# Antibody variants modelled against the sulfur relay protein TusB

A lone lysine supplies the only basic side chain in an otherwise acidic, polar and hydrophobic site on Shewanella TusB. The binder was an antibody Fv, with heavy (HC) and light (LC) chains each numbered sequentially. All structures and binding outcomes were computed, and none was measured.

Target: MILHHFQTSLCSDNAFTAALPLIANEDYLLLSSDALYGLLNPTVQSKLVGYAVYVLAQDCEALGLTEKLSDYTALDYAGFVQLTLKSDKVITW

Starting Fv: VH: EVQLVESGGGLVKPGGSLKLSCAASGFKSSSPPESWVRQSPEKRLEWVATIEQGGDNTYYPDSVKGRFTISRDNAKNTLYLQMSSLRSDDTAIYYCTRDDVSIFIMLYWGQGTILTVSS VL: DIVVTQSPKFMSTSAGDRVSITCKARQDIKVLLNWYQQKPGQSPKLLIYRASNRATGVPDRFTGSGSGTDFTLTISSVQSEDVADYFCQQDRSDKYTFGAGTKLELK

Co-folded model of the target and the binder:
């Protein structure tokens, strides 16, 4: 299992769409910082069906997105560390 | 304060069906991974289902795959296990569990509900 | 499935004794092994996670060690409230498996 970490804006569907074929179904996605805004986009939401998607709780709170993203599992920093330990490697996009 | 309460266990004949429920309360996290784990009369623990991401991802061992379906109702904060084609070796206490997202492990366990499969 | 084998199945000891329970995985699971305690009439409770980390509220007399395939839970001075069943569990894979359990009793 590989952890895919997205930290930058997903406002271009091309960048995110290009990354998805490289993500296996058993892999995990973690979105933080500016990447979180992409989860408000219905096109992005539809492409993520079937993937395990996690959000960083501190970033959701700082951006006022906690309620809007309540359907996603929100990790604190300790949970991020545990997810990293469980993964075989981490890819930052 | 945090609480998981299972219900719906009972006596069922082989080949029958039953649906278990688990009501959650007092949790702050909105969508942590949730599981069902059963304990046989011999006290052996077996994981039987996991659901993640508000119902989008489900996992099962080969022993129950195709017979059991985990689901949840996010509005009711309730986890379900639909069981069909039941066998005598499905007799167990069924626990619902919820991961703690800081350690990624089944930290919260309900009290269990008993399923007995007998003719 | 990743088989984990737990021993002993049964242990009778005296208060204050040091006891150890072993868990062996058939393949390398890194440190992805957890220990649960189940007291009579109760649900399992997380005791040790990721081989060596005590869960919140777990007394210092409980220690976990090991990596790879060989893991040990040690109770340095058994107390009466430690009478329970103990289970190891691997989560190296999404298909979790448990050891068969160890029943600890006091003489």

Antibody residues are marked HC or LC; unmarked residues belong to TusB. Initially, the HC loops met Tyr51–Tyr54, Ser70–Asp76 and the helix bearing Leu83, while the LC engaged Lys86 and Asp88. Each variant was compared with the baseline, the best design up to that point.

## Variant 1

LC Y49F (framework), R50E (CDR-L2) and D94E (CDR-L3) together decreased predicted affinity. LC Glu50 packed against Gln82, which the arginine had only grazed, but LC positions 49 and 94 lost their faint contacts. Hydrogen bonds from the HC to Tyr51, Ser70 and Asp76 also disappeared, possibly outweighing the new packing.

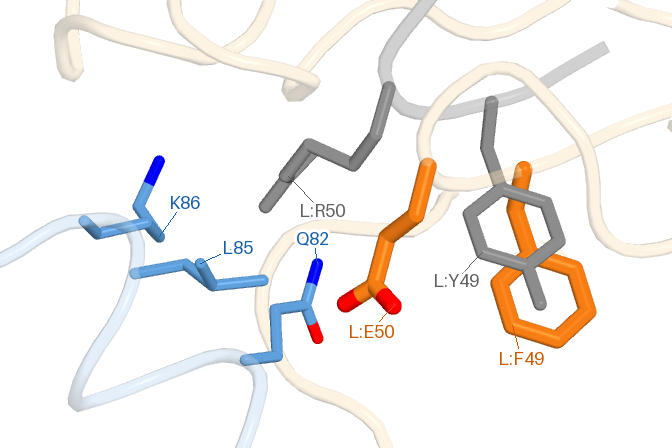
LC R50E and Y49F near Gln82, Leu85 and Lys86, with old side chains gray, new ones orange and target residues blue. In every panel, a dashed line is a polar contact in that particular model; the discussion ignores those that don't recur across predictions.

## Variant 2

Combining HC P33A (CDR-H1) with LC L32Y (CDR-L1) was predicted to impair binding severely. HC Pro33 had lain loosely by Tyr54 and Thr73, and LC Leu32 had packed against Lys86. The variant could not be placed reliably, leaving the cause unresolved.

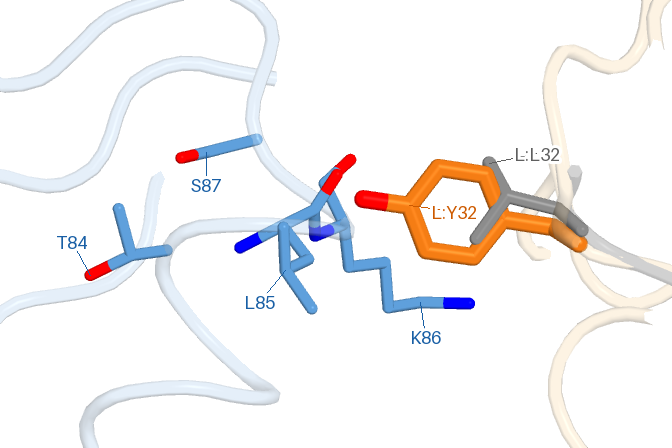
LC L32Y overlaid on the earlier pose, beside Thr84–Ser87.

## Variant 3

With HC S102L in CDR-H3, predicted affinity fell sharply. The serine had hydrogen-bonded to Asp76 and, through its backbone, to Gly79. No dependable model emerged, but leucine lacks the hydroxyl and may be too bulky for this polar spot.

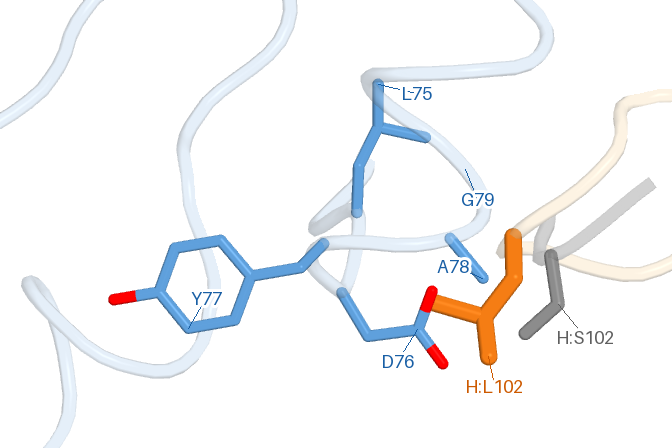
HC S102L overlaid on the earlier pose, beside Leu75–Gly79.

## Variant 4

HC S31Y (CDR-H1), HC G54D (CDR-H2) and LC R50K greatly decreased predicted affinity. HC Ser31 had bonded to the Ser70 and Asp71 backbone, and HC Gly54 had lain near Asp71. Crowding or repulsion between aspartates was plausible, although the variant's placement was too uncertain to tell.

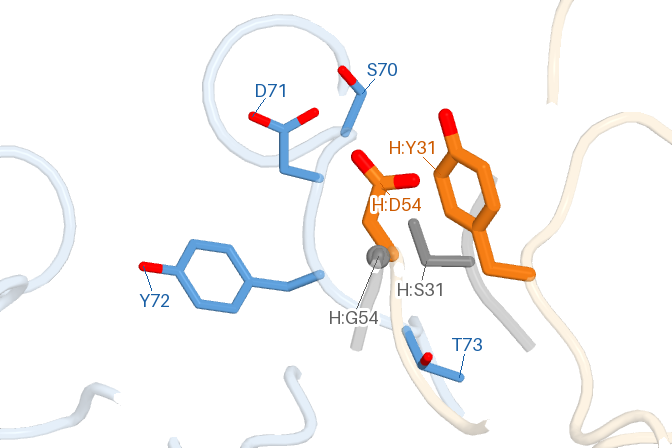
HC S31Y and G54D with Ser70–Thr73.

## Variant 5

On its own, HC G54T was predicted to impair binding. The glycine had only brushed Asp71, and the variant had no reliable arrangement. The loop may need glycine's small size or backbone freedom.

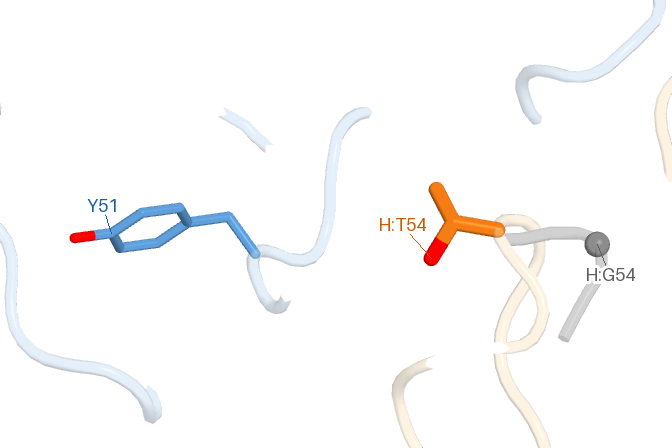
HC G54T overlaid on the earlier pose, near Tyr51.

## Variant 6

HC F104L in CDR-H3 produced a large increase in predicted affinity. Phenylalanine had packed against Tyr54, Leu75 and Leu83; leucine kept the latter two and exchanged Tyr54 for Gln82. A smaller, branched side chain probably fitted better against the helix. This variant became the baseline.

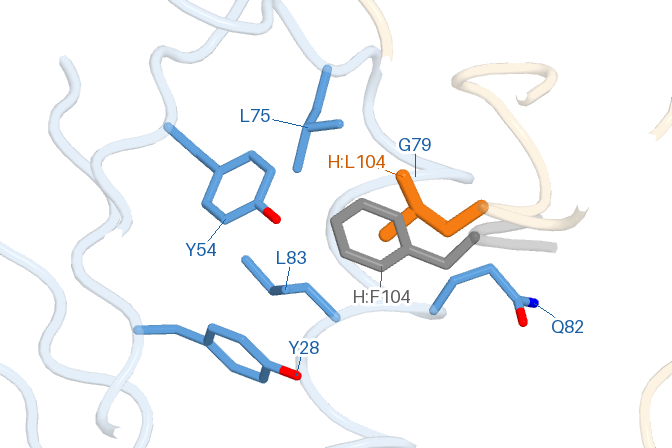
HC F104L among Tyr54, Leu75, Gln82 and Leu83.

## Variant 7

Predicted affinity increased with HC N57R (CDR-H2) and LC D94N, and both were carried forward. HC Asn57 had rested on Tyr51. The arginine packed along Glu26 and Gly50–Ala52 and hydrogen-bonded to the Asn25–Asp27 backbone, whose carbonyls suit a long hydrogen-bond donor. LC position 94 kept its bond to Tyr28 while shedding a negative charge. The two contributions were not separated.

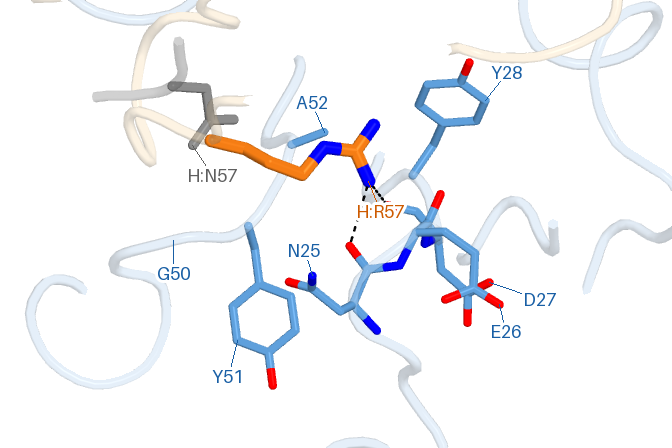
HC N57R beside Asn25–Tyr28 and Gly50–Ala52.

## Variant 8

HC R57N, HC I103V (CDR-H3) and LC R50G were predicted to impair binding substantially. HC Asn57 stayed by Gly50 and Tyr51 but no longer reached Asn25–Asp27. The other substituted positions both lost hydrogen bonds to Gln82, so the damage may have been shared.

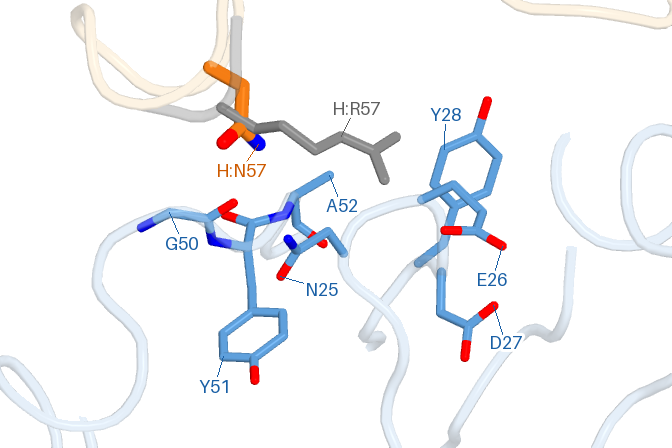
HC R57N beside Asn25–Tyr28 and Gly50–Ala52.

## Variant 9

A steep decrease in predicted affinity followed HC P33V, E52N (CDR-H2) and G54Y. HC Pro33 had packed on Tyr54 and HC Glu52 had hydrogen-bonded to it; neither replacement held a contact. Backbone bonds from HC Gly54 to Asp71 and HC Gly55 to Gly50 also vanished, suggesting a displaced loop.

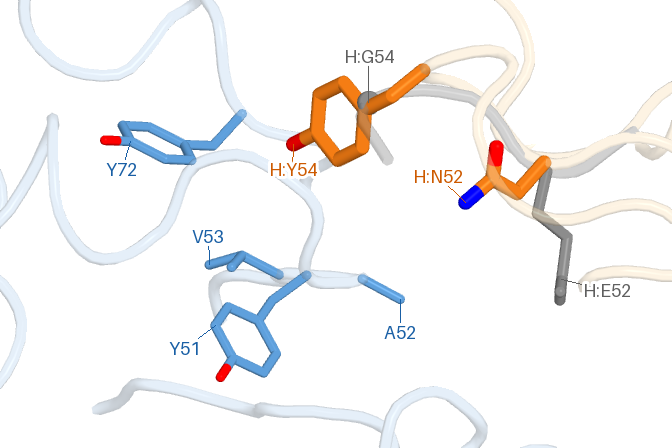
HC G54Y and E52N near Tyr51–Val53 and Tyr72, with the old binder overlaid on the new pose.

## Variant 10

HC Q53R and Y59L (both CDR-H2) with LC K30R (CDR-L1) were predicted to improve binding, and this variant became the baseline. LC Arg30 kept the lysine's bonds to the Leu85 and Ser87 backbone and added a salt bridge to Asp88. HC position 53 remained peripheral and HC position 59 out of contact, while HC Ser30 gained a backbone bond to Ala74. The salt bridge was a plausible contributor, though never tested alone.

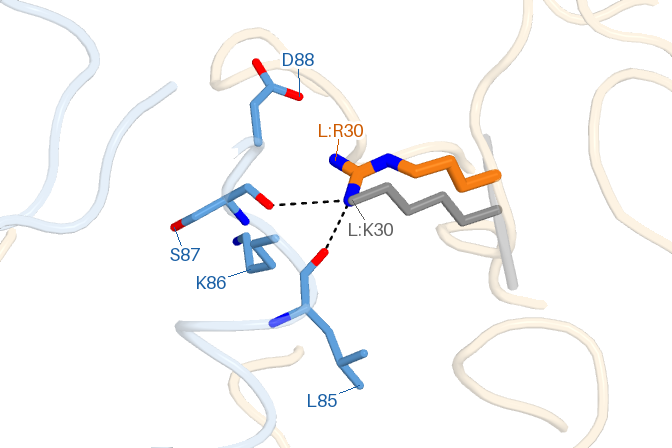
LC K30R with Leu85–Asp88.

## Variant 11

Together, HC S31F, I103T and L104Y decreased predicted affinity markedly. HC Phe31 lost the serine's bond to Ser70, and HC position 103 stayed marginal. HC Tyr104 packed on Tyr54, Leu75 and Gly79 but gave up Gln82 and Leu83, consistent with a poorer fit for aromatic rings.

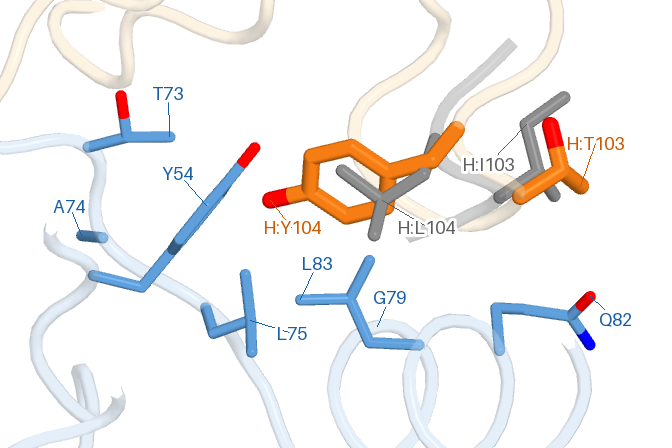
HC L104Y and I103T near Tyr54, Leu75, Gly79, Gln82 and Leu83.

## Variant 12

HC D56N in CDR-H2 left predicted affinity essentially unchanged and was not retained. Both side chains merely skimmed Tyr51, so the charge probably mattered little here.

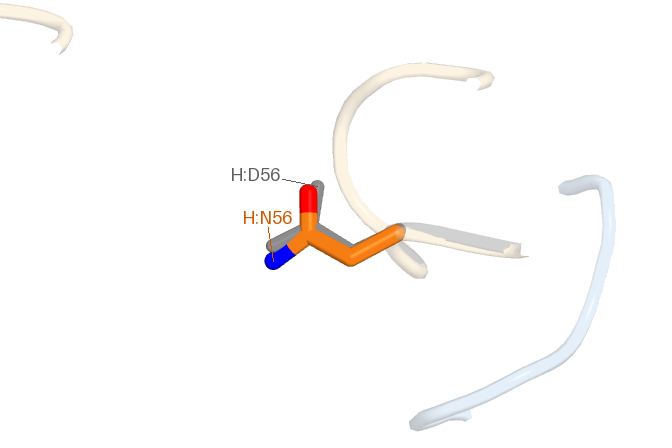
HC D56N, with no target residue close enough to be drawn.

## Variant 13

Predicted affinity held steady with LC D91E in CDR-L3. The longer glutamate formed a salt bridge with Lys86, which aspartate had scarcely reached, while LC Arg30 traded its backbone bond with Ser87 for one with Lys86. The contacts did not explain why the bridge brought no gain, and the baseline stood.

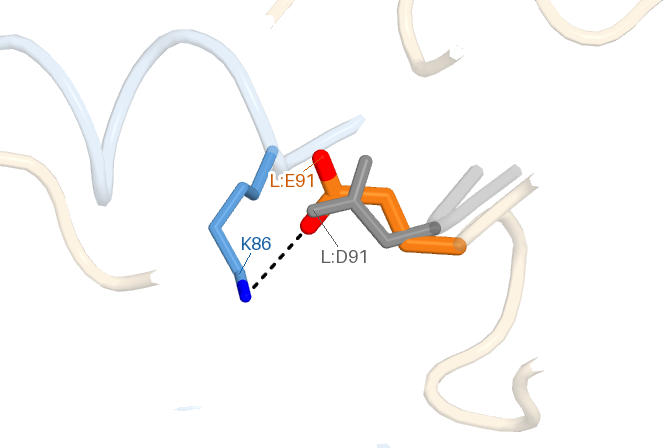
LC D91E with Lys86.

## Variant 14

HC R57S with I103T was predicted to impair binding strongly. HC Ser57 bonded to the Gly50 backbone but fell short of Asn25–Asp27, and HC Leu104 lost Leu75. HC position 103 remained marginal, making the missing arginine the likelier cause.

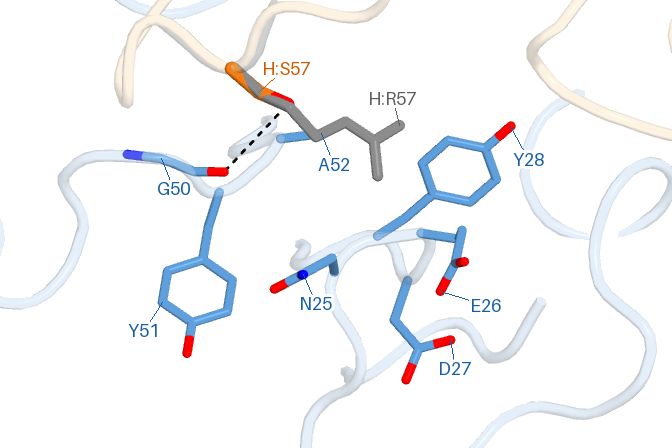
HC R57S beside Asn25–Tyr28 and Gly50–Ala52.

## Variant 15

HC G54A, R57K and L104F caused a large decrease in predicted affinity. HC Ala54 packed on Asp71 in place of glycine's backbone bond. HC Lys57 kept the bond to Asn25 but not those to Glu26 and Asp27, suggesting that charge alone could not replace arginine's broad guanidinium group. HC Phe104 touched more of the target than leucine had, yet lost Gln82.

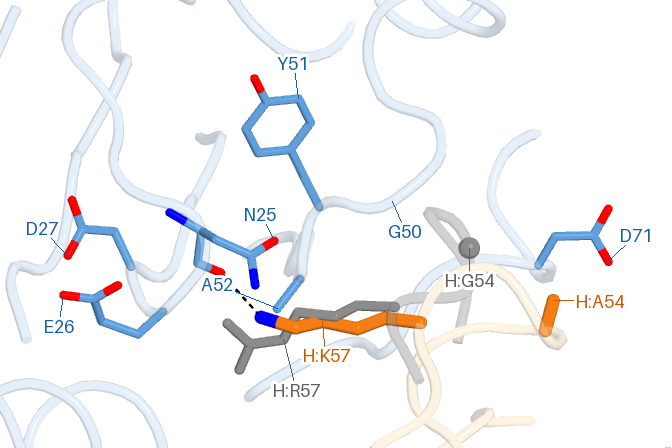
HC R57K and G54A near Asn25–Asp27, Gly50–Ala52 and Asp71.

## Variant 16

LC S93H in CDR-L3 made no appreciable difference to predicted affinity and was not kept. Serine and histidine alike only grazed Met1, as might be expected at a tolerant edge position.

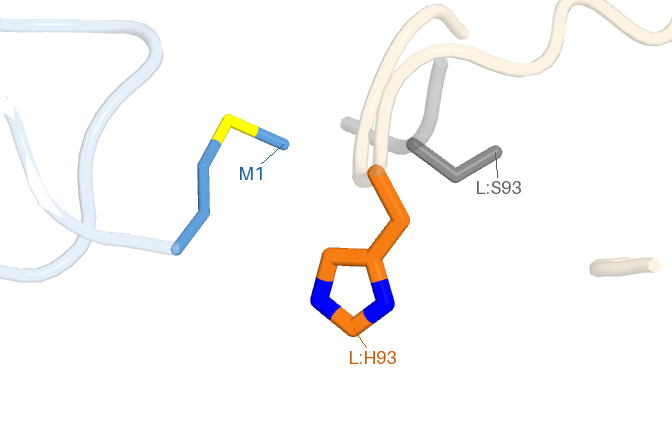
LC S93H with Met1.

## Variant 17

Pairing HC S30K (CDR-H1) with R57N decreased predicted affinity. HC Lys30 lost the backbone bond to Ala74 and lay only loosely by Glu67 and Ser70. HC Asn57 packed on Gly50 and Tyr51 without reaching Asn25–Asp27. Either loss could have contributed.

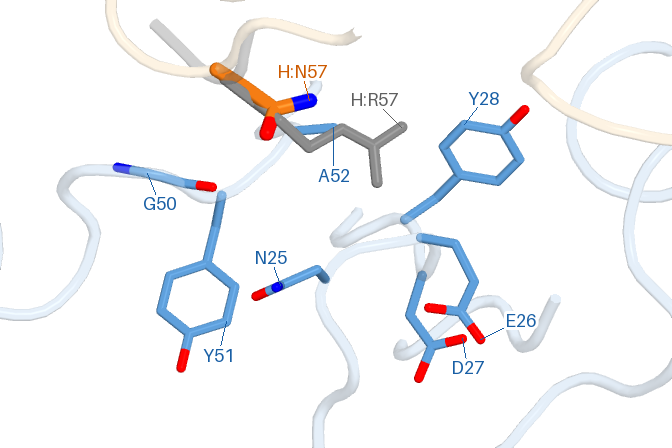
HC R57N beside Asn25–Tyr28 and Gly50–Ala52.

## The final design and what the site favors

Variant 10 was the best overall, with a confidently modelled interface and far higher predicted affinity than the start. It carried HC Q53R, N57R, Y59L and F104L, and LC K30R and D94N.

Final Fv: VH: EVQLVESGGGLVKPGGSLKLSCAASGFKSSSPPESWVRQSPEKRLEWVATIERGGDRTLYPDSVKGRFTISRDNAKNTLYLQMSSLRSDDTAIYYCTRDDVSILIMLYWGQGTILTVSS VL: DIVVTQSPKFMSTSAGDRVSITCKARQDIRVLLNWYQQKPGQSPKLLIYRASNRATGVPDRFTGSGSGTDFTLTISSVQSEDVADYFCQQDRSNKYTFGAGTKLELK

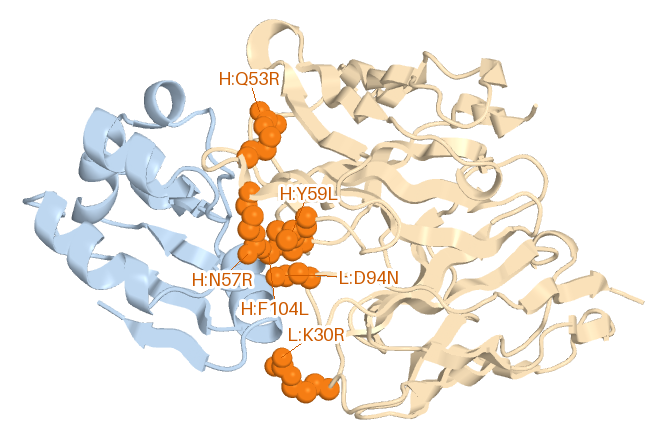
The final complex, with the target pale blue, the binder pale orange and side chains differing from the start as orange spheres.

The predictions favored leucine over an aromatic ring at HC 104, against Leu75, Gln82 and Leu83; this was the only gain traced to a single substitution. They also favored arginine at HC 57, reaching the Asn25–Asp27 backbone, although its replacements always came with other changes. Small residues suited the close approaches: serine at HC 102 for Asp76, glycine at HC 54 beside Asp71 and, less certainly, serines at HC 30 and 31 along Ser70–Ala74.

In the best model, HC Pro33 and HC Glu52 held Tyr54, LC Asn94 bonded to Glu26 and Tyr28, LC Leu32 packed on Lys86, and arginines at LC 30 and 92 paired with Asp88. Conservative changes at HC 56 and LC 91, and histidine at LC 93, were neutral. The changes to avoid, on these predictions, were added bulk at HC 31, 54, 102 or 104 and the loss of arginine at HC 57.